# Minibinder mutations against a polyhydroxyalkanoic acid system protein

The target is a polyhydroxyalkanoic acid system protein from Bradymonadaceae.

Target sequence: MADITIRRAHGMDHAEAKDKVHQIVDDLDYVDTAKWNGDGTKADIKGKGFKGDVAVTDTELVVNINLKLFAKPLKGKIEDQINKRMDSYFA

Starting binder: DEDDEREIRRLIRELRRIRRRIERLQRKRGGKDPRMFFNILLQIDAFLDFAERIYKSGNYEKFRRNKETLEDAIDAFSLFLRILRQ

Co-folded model of the target and the binder:
Amino acid sequence: MADITIRRAHGMDHAEAKDKVHQIVDDLDYVDTAKWNGDGTKADIKGKGFKGDVAVTDTELVVNINLKLFAKPLKGKIEDQINKRMDSYFA
Amino acid sequence: DEDDEREIRRLIRELRRIRRRIERLQRKRGGKDPRMFFNILLQIDAFLDFAERIYKSGNYEKFRRNKETLEDAIDAFSLFLRILRQ
């Protein structure tokens, strides 16, 4: 089970939601790589101390993040930052 | 061997550099998140002591057994810096 799981219904056009998720991932300074699939609906994300994935479906945004042992105390701060970005982009 | 010695020296330098940056961040934030900073600095010092003892003894078999743990710790400390520098 992932250390952080965020699911959010987006209620918008799939292309629009996809653009906003791309922007959210780009705004997270600590993401070193984002490997998007061919249609840009899923990404594997990595940084120092964590790895995860992001997906946009027709109805939801889904974020899963796994933290390495020594990074687990940062769970709350990372979750808060991602939720802030989602609040900003998805009102 | 020489590759292992170079690698552990690199990890010690990285730990020292990260420690200095975390101390500077702690001072700049004026005591915010004091328990978090205390705990991470304590952990960095434990890893530094461990790595320096291995380096001085030349026990590179022990280094190889613990290399992933040291790298994981450095990654976590680096993440700490990036999250809290804001």

All structures here are modeled, so read every effect on binding as a prediction, not a measurement.

## Met36Leu

Predicted affinity for the Met36Leu variant goes up. In the binder's second helix, Met36 rests only against target Lys77. Leucine keeps that contact and also reaches Pro73 and Leu74, so its branched tip probably fits this nonpolar stretch of target helix better. This becomes the working design.

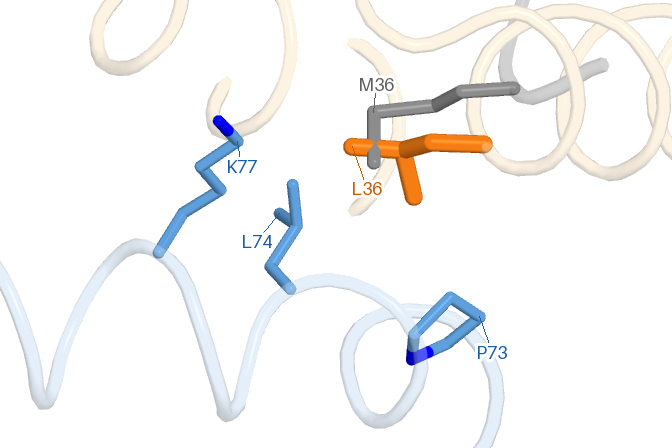
Met36Leu beside target Pro73, Leu74 and Lys77, with the old side chain gray, the new one orange and target residues blue. These views use one predicted model apiece and draw its polar contacts as dashes; only those that persist from model to model count as bonds in the text.

## Ile40Ala, Asp72Glu, Ala76Leu and Ile83Val

With Ile40Ala, Asp72Glu, Ala76Leu and Ile83Val, the binder is expected to bind much less readily. No reliable complex emerges, leaving only the old contacts to reason from. Binder Ile40 touches target Pro73, Asp72 pairs with Lys68, Ala76 sits against Phe70 and Ala71, and Ile83 meets Tyr30, Leu74 and Ile78. Shrinking the isoleucines could leave gaps, while leucine at 76 could crowd the target. The set is dropped.

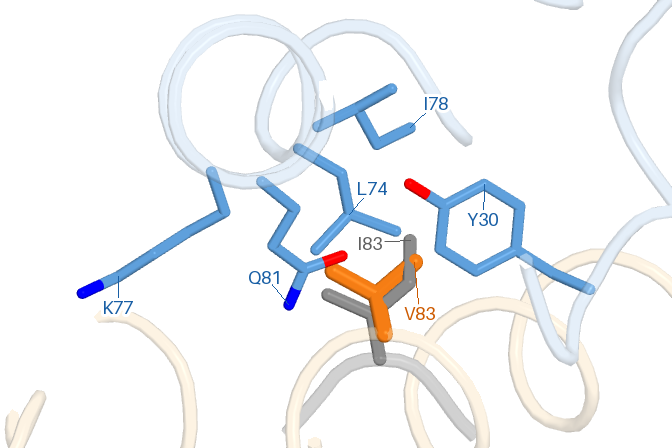
Ile83Val with target Tyr30, Leu74, Lys77, Ile78 and Gln81.

## Gln43Glu and Ala73Val

Gln43Glu with Ala73Val appears highly detrimental to predicted binding, and the binder's placement becomes uncertain. In the working design, which is retained, Gln43 grazes target Phe70 and Pro73, and Ala73 lies against Phe70. Either a charge beside that nonpolar surface or extra bulk against the ring could be responsible.

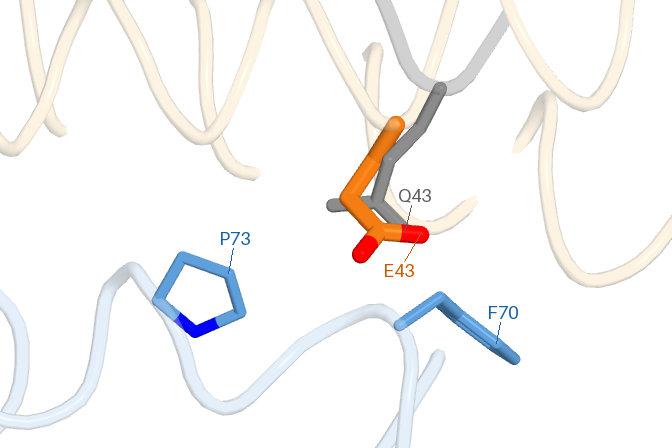
Gln43Glu near target Phe70 and Pro73.

## Leu36Met and Arg82Leu

Predicted affinity for the Leu36Met, Arg82Leu variant stays about the same. Methionine again touches only target Lys77, giving up Pro73 and Leu74. In the binder's third helix, Leu82 keeps arginine's contact with target Tyr30 but loses the salt bridge to Asp32 and the hydrogen bond to the Asp29 backbone. Those polar links seem dispensable here, although the two mutations may mask each other. Neither is kept.

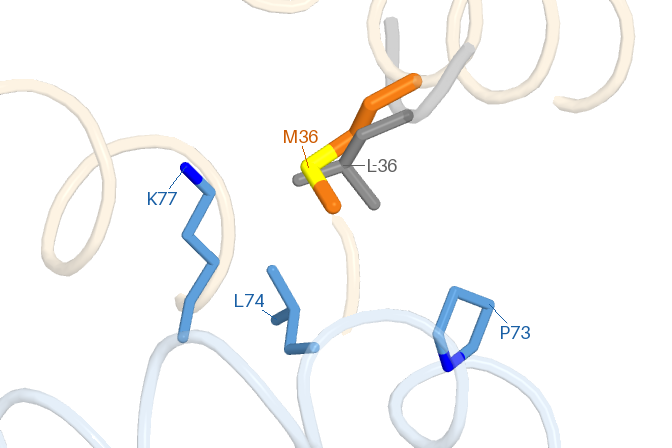
Leu36Met alongside target Pro73, Leu74 and Lys77.

## Ile40Met and Ile83Leu

Given Ile40Met and Ile83Leu, the modeled binder binds the target more readily. Met40 touches target Pro73, as isoleucine does. Leu83 retains the contacts with target Tyr30, Leu74 and Ile78 and a backbone hydrogen bond to Gln81, and now also nestles against Lys77 and Gln81.

Meanwhile, binder Leu36 loses Lys77, and Leu79 loses Lys48 and Gly49. The wider reach of Leu83 is a plausible source of the gain, but it is not tested alone. Both mutations join the working design.

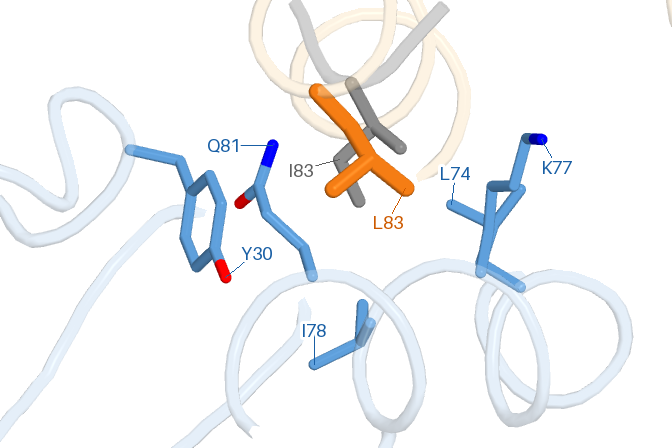
Ile83Leu among target Tyr30, Leu74, Lys77, Ile78 and Gln81.

## Asp72Leu and Ala73Trp

Asp72Leu with Ala73Trp looks very damaging to computed binding, with no dependable docking arrangement. Binder Asp72 ordinarily forms a salt bridge with target Lys68, and both it and Ala73 touch Phe70. Leucine cannot pair with the lysine, and tryptophan may be far too large for the alanine's space. Both are discarded.

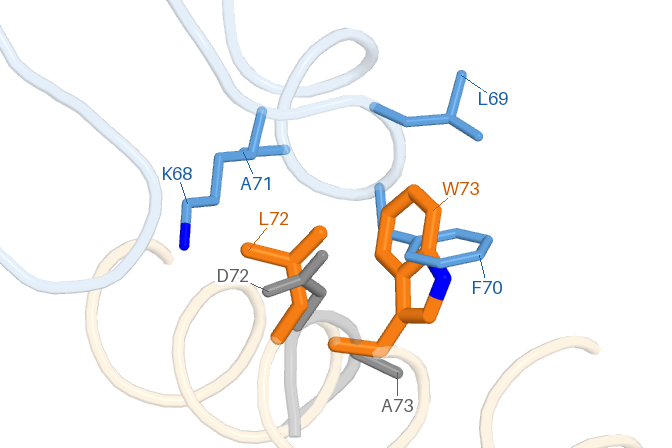
Ala73Trp and Asp72Leu, overlaid on the earlier pose, with target Lys68, Leu69, Phe70 and Ala71.

## Leu79Phe and Leu83Ala

Predicted affinity for the Leu79Phe, Leu83Ala variant drops sharply, and the model cannot settle on a complex. These leucines lie a helical turn apart and share target Tyr30 and Leu74, with Leu79 also reaching Phe50. Alanine presumably empties much of the space at 83, and a rigid ring at 79 may be unable to make up for it. The working design keeps both leucines.

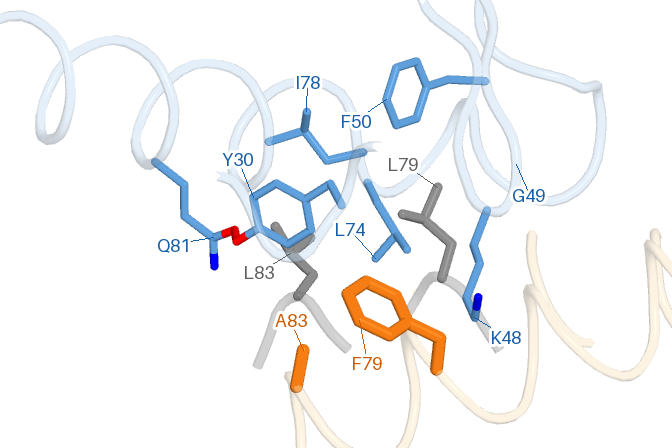
Leu79Phe and Leu83Ala with target Tyr30, Lys48, Gly49, Phe50, Leu74, Ile78 and Gln81.

## Leu84Lys

Carrying Leu84Lys, the binder is predicted to bind less readily. Leu84 leans on target Lys77, whose long hydrocarbon stem can serve as a nonpolar surface. Lysine replaces that contact with a nearby positive charge, which likely repels it.

Binder Arg29 is no longer close to Lys77, easing a similar pairing of like charges, but Leu83 also loses Lys77 and Leu36 loses target Pro73. The mutation is not kept.

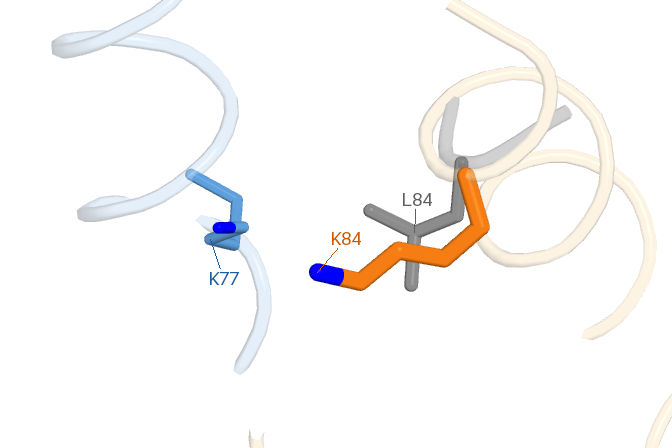
Leu84Lys next to target Lys77.

## Arg82Phe

Arg82Phe appears detrimental to predicted binding. The ring still touches target Tyr30 but cannot reproduce arginine's bonds to Asp29 and Asp32. Binder Leu79 also loses target Phe50, and Leu83 loses Lys77 and its backbone hydrogen bond to Gln81, although Leu36 regains Lys77.

Since the earlier Leu82 variant lacks the same polar links at no net cost, the ring's disturbance of neighboring contacts may be the bigger problem. The working design is unchanged.

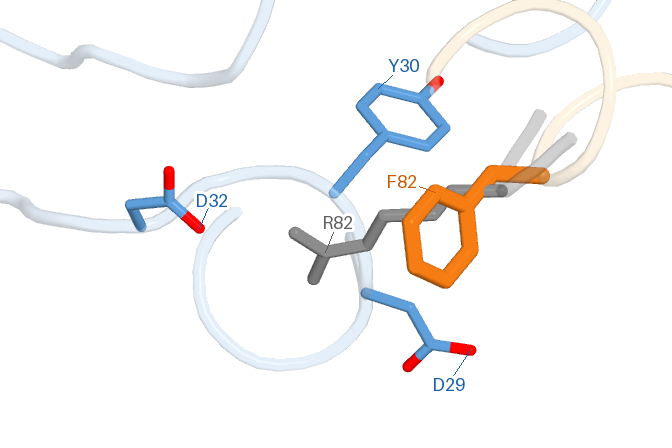
Arg82Phe facing target Asp29, Tyr30 and Asp32.

## Ala76Leu, Leu79Ile, Leu83Phe and Arg85Glu

Predicted affinity falls steeply for the variant combining Ala76Leu, Leu79Ile, Leu83Phe and Arg85Glu, which has no credible bound position. The first three reshape the binder's nonpolar face, running from target Phe70 and Ala71 to Tyr30 and Leu74. Arg85Glu puts an acid where arginine forms a salt bridge with target Asp29. Crowding and repulsion are both plausible, and none of these is carried forward.

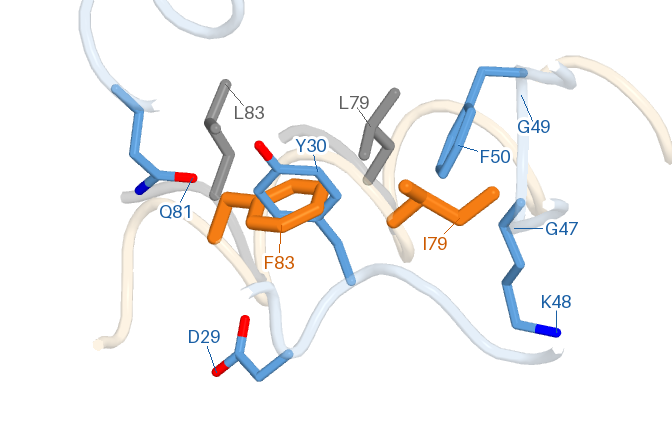
Leu83Phe and Leu79Ile, superimposed on the earlier pose, with target Asp29, Tyr30, Gly47, Lys48, Gly49, Phe50 and Gln81.

## Asp72Phe, Asp75Ala, Phe80Ile and Leu84Pro

With Asp72Phe, Asp75Ala, Phe80Ile and Leu84Pro, the binder is expected to bind far less readily, and its orientation is unresolved. The mutations remove the acids beside target Lys68 and Lys48, and alter the side chains covering Leu74 and Lys77. Proline may also distort the end of the binder's third helix. The causes cannot be separated, and the set is dropped.

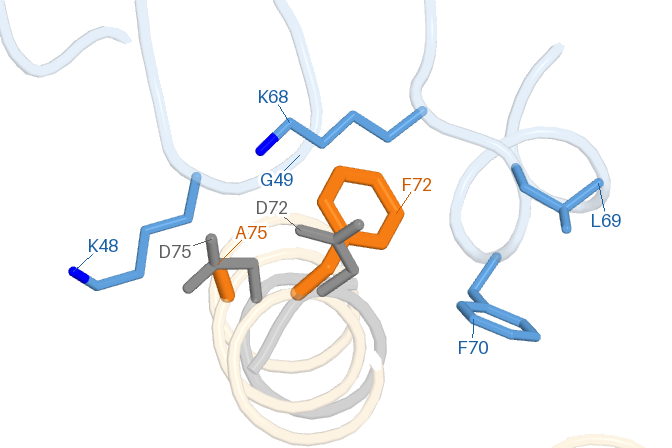
Asp72Phe and Asp75Ala, placed on the earlier pose, with target Lys48, Gly49, Lys68, Leu69 and Phe70.

## Leu36Met and Thr69Trp

Leu36Met with Thr69Trp appears strongly detrimental to modeled binding, yielding no trustworthy complex. Binder Leu36 normally covers target Pro73 and Leu74, while Thr69 touches Phe70. Earlier designs with Met36 still dock, so suspicion falls on the bulky tryptophan, though it is not tried alone. Neither mutation stays.

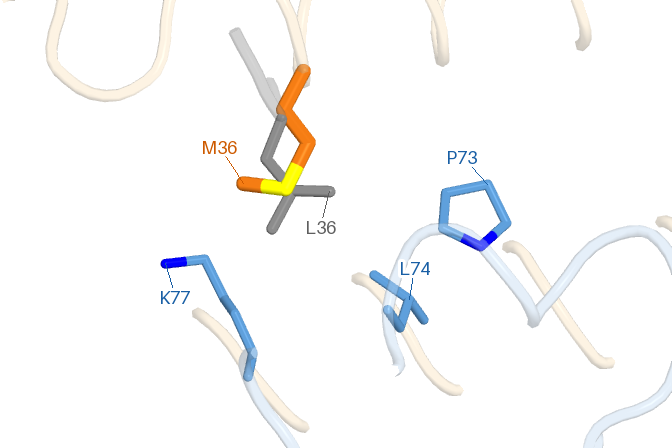
Leu36Met near target Pro73, Leu74 and Lys77.

## Asp75Thr and Arg82Asn

Predicted affinity for the Asp75Thr, Arg82Asn variant goes far down, with no convincing fit to the target. Threonine removes a negative charge beside target Lys48. Asparagine is short, polar and uncharged, so it may neither cover target Tyr30 well nor replace the salt bridge to Asp32. Either change could matter, and the working design stands.

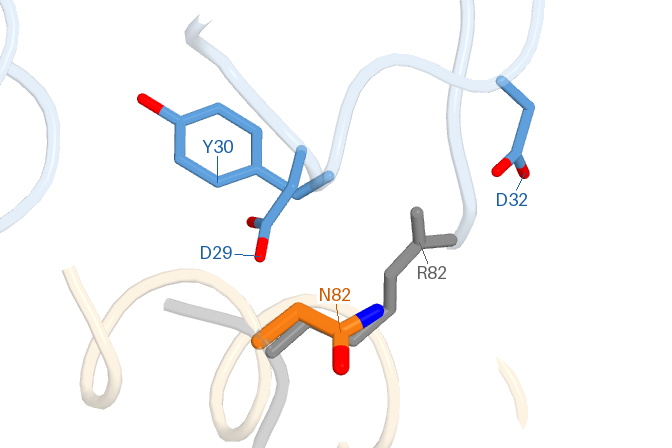
Arg82Asn, set onto the earlier pose, with target Asp29, Tyr30 and Asp32.

## Phe47Lys

With Phe47Lys, the modeled binder binds about as before. Both side chains touch target Phe70 from the second helix, suggesting that lysine's hydrocarbon stem can stand in for the ring. Binder Leu36 trades target Pro73 for Lys77. The working design retains Phe47.

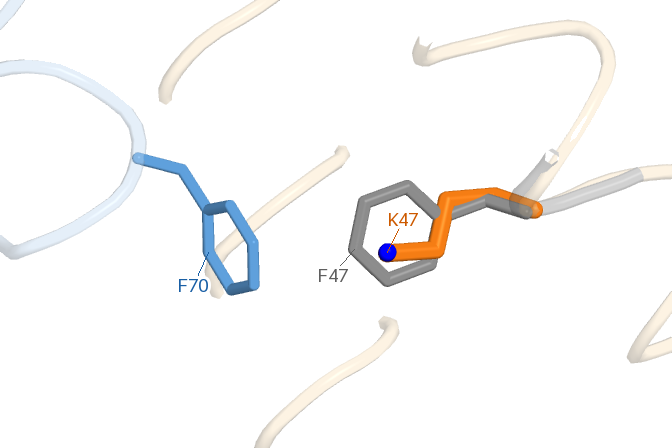
Phe47Lys against target Phe70.

## Ile22Met and Gln43Leu

Ile22Met with Gln43Leu appears beneficial to predicted binding. Position 22, in the binder's first helix, has no stable target contact either way. Leu43 turns glutamine's glancing approach into real contact with target Phe70, though Met40 loses Pro73. A nonpolar side chain beside that ring is the likelier explanation, but an indirect effect of Met22 remains possible. Both enter the working design.

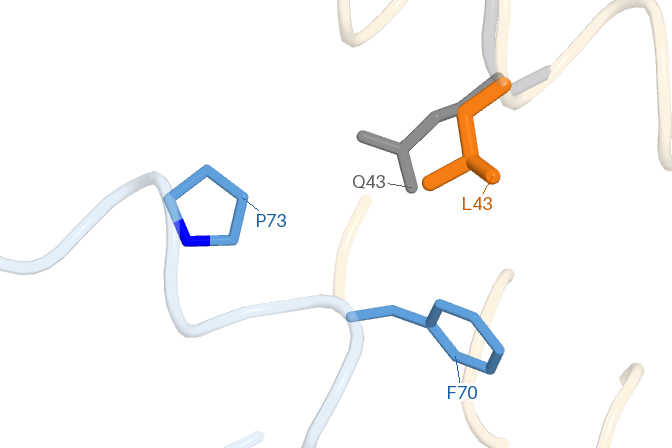
Gln43Leu beside target Phe70 and Pro73.

## Ile8Val, Asn39Thr, Ala51Val and Arg82Lys

Predicted affinity goes up for the variant with Ile8Val, Asn39Thr, Ala51Val and Arg82Lys. Binder positions 8 and 51 make no lasting target contact before or after. Thr39 reaches target Pro73, which asparagine does not steadily touch, and Met40 recovers Pro73 too.

Lys82 keeps target Tyr30 and the Asp32 salt bridge while giving up arginine's links to Asp29. Better coverage of the proline may explain the gain, though no mutation is isolated. All are carried forward.

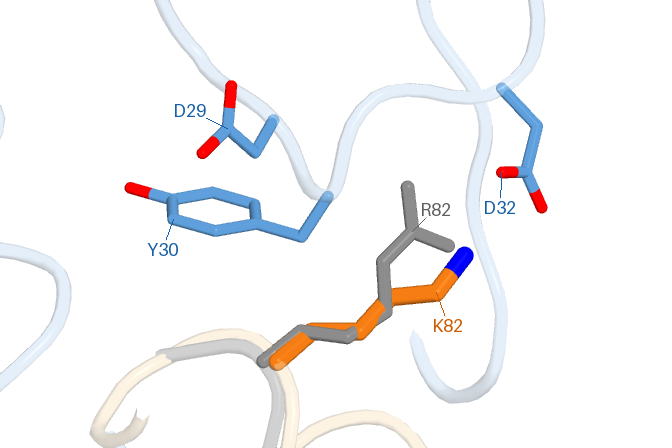
Arg82Lys with target Asp29, Tyr30 and Asp32.

## The resulting design

That last variant is the best overall, with a confidently modeled interface and far better predicted binding than the starting binder.

Final binder: DEDDEREVRRLIRELRRIRRRMERLQRKRGGKDPRLFFTMLLLIDAFLDFVERIYKSGNYEKFRRNKETLEDAIDAFSLFLKLLRQ

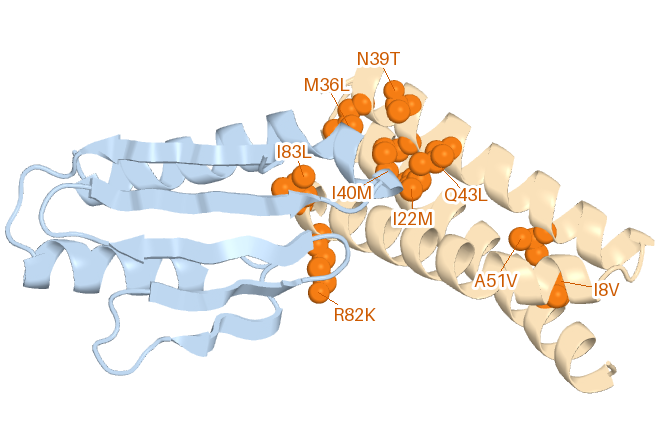
The whole final complex, with the target pale blue, the binder pale orange and side chains that differ from the start as orange spheres.

## What this target wants

The predictions favor a close nonpolar fit along the target helix bearing Phe70, Pro73, Leu74 and Lys77, extending to Tyr30 and Phe50. On the binder's third helix, that means leucines at 79, 83 and 84, with Phe80 against target Leu74. On the second, Leu36 is the one individually demonstrated predicted gain, while Thr39, Met40 and Leu43 arrive in favorable combinations. Position 47 accepts phenylalanine or lysine.

Around that core, the favored design keeps binder Asp33, Asp72 and Asp75 near target Lys77, Lys68 and Lys48, respectively. Lysine or arginine at binder position 82 both covers target Tyr30 and pairs with Asp32, though that salt bridge may not be essential.

The models argue against lysine at binder position 84 and phenylalanine at 82. They also favor keeping Thr69, Ala73 and Ala76 small near target Phe70, and not shrinking position 83. Those last cautions are less certain, because each comes from mutations made in combination.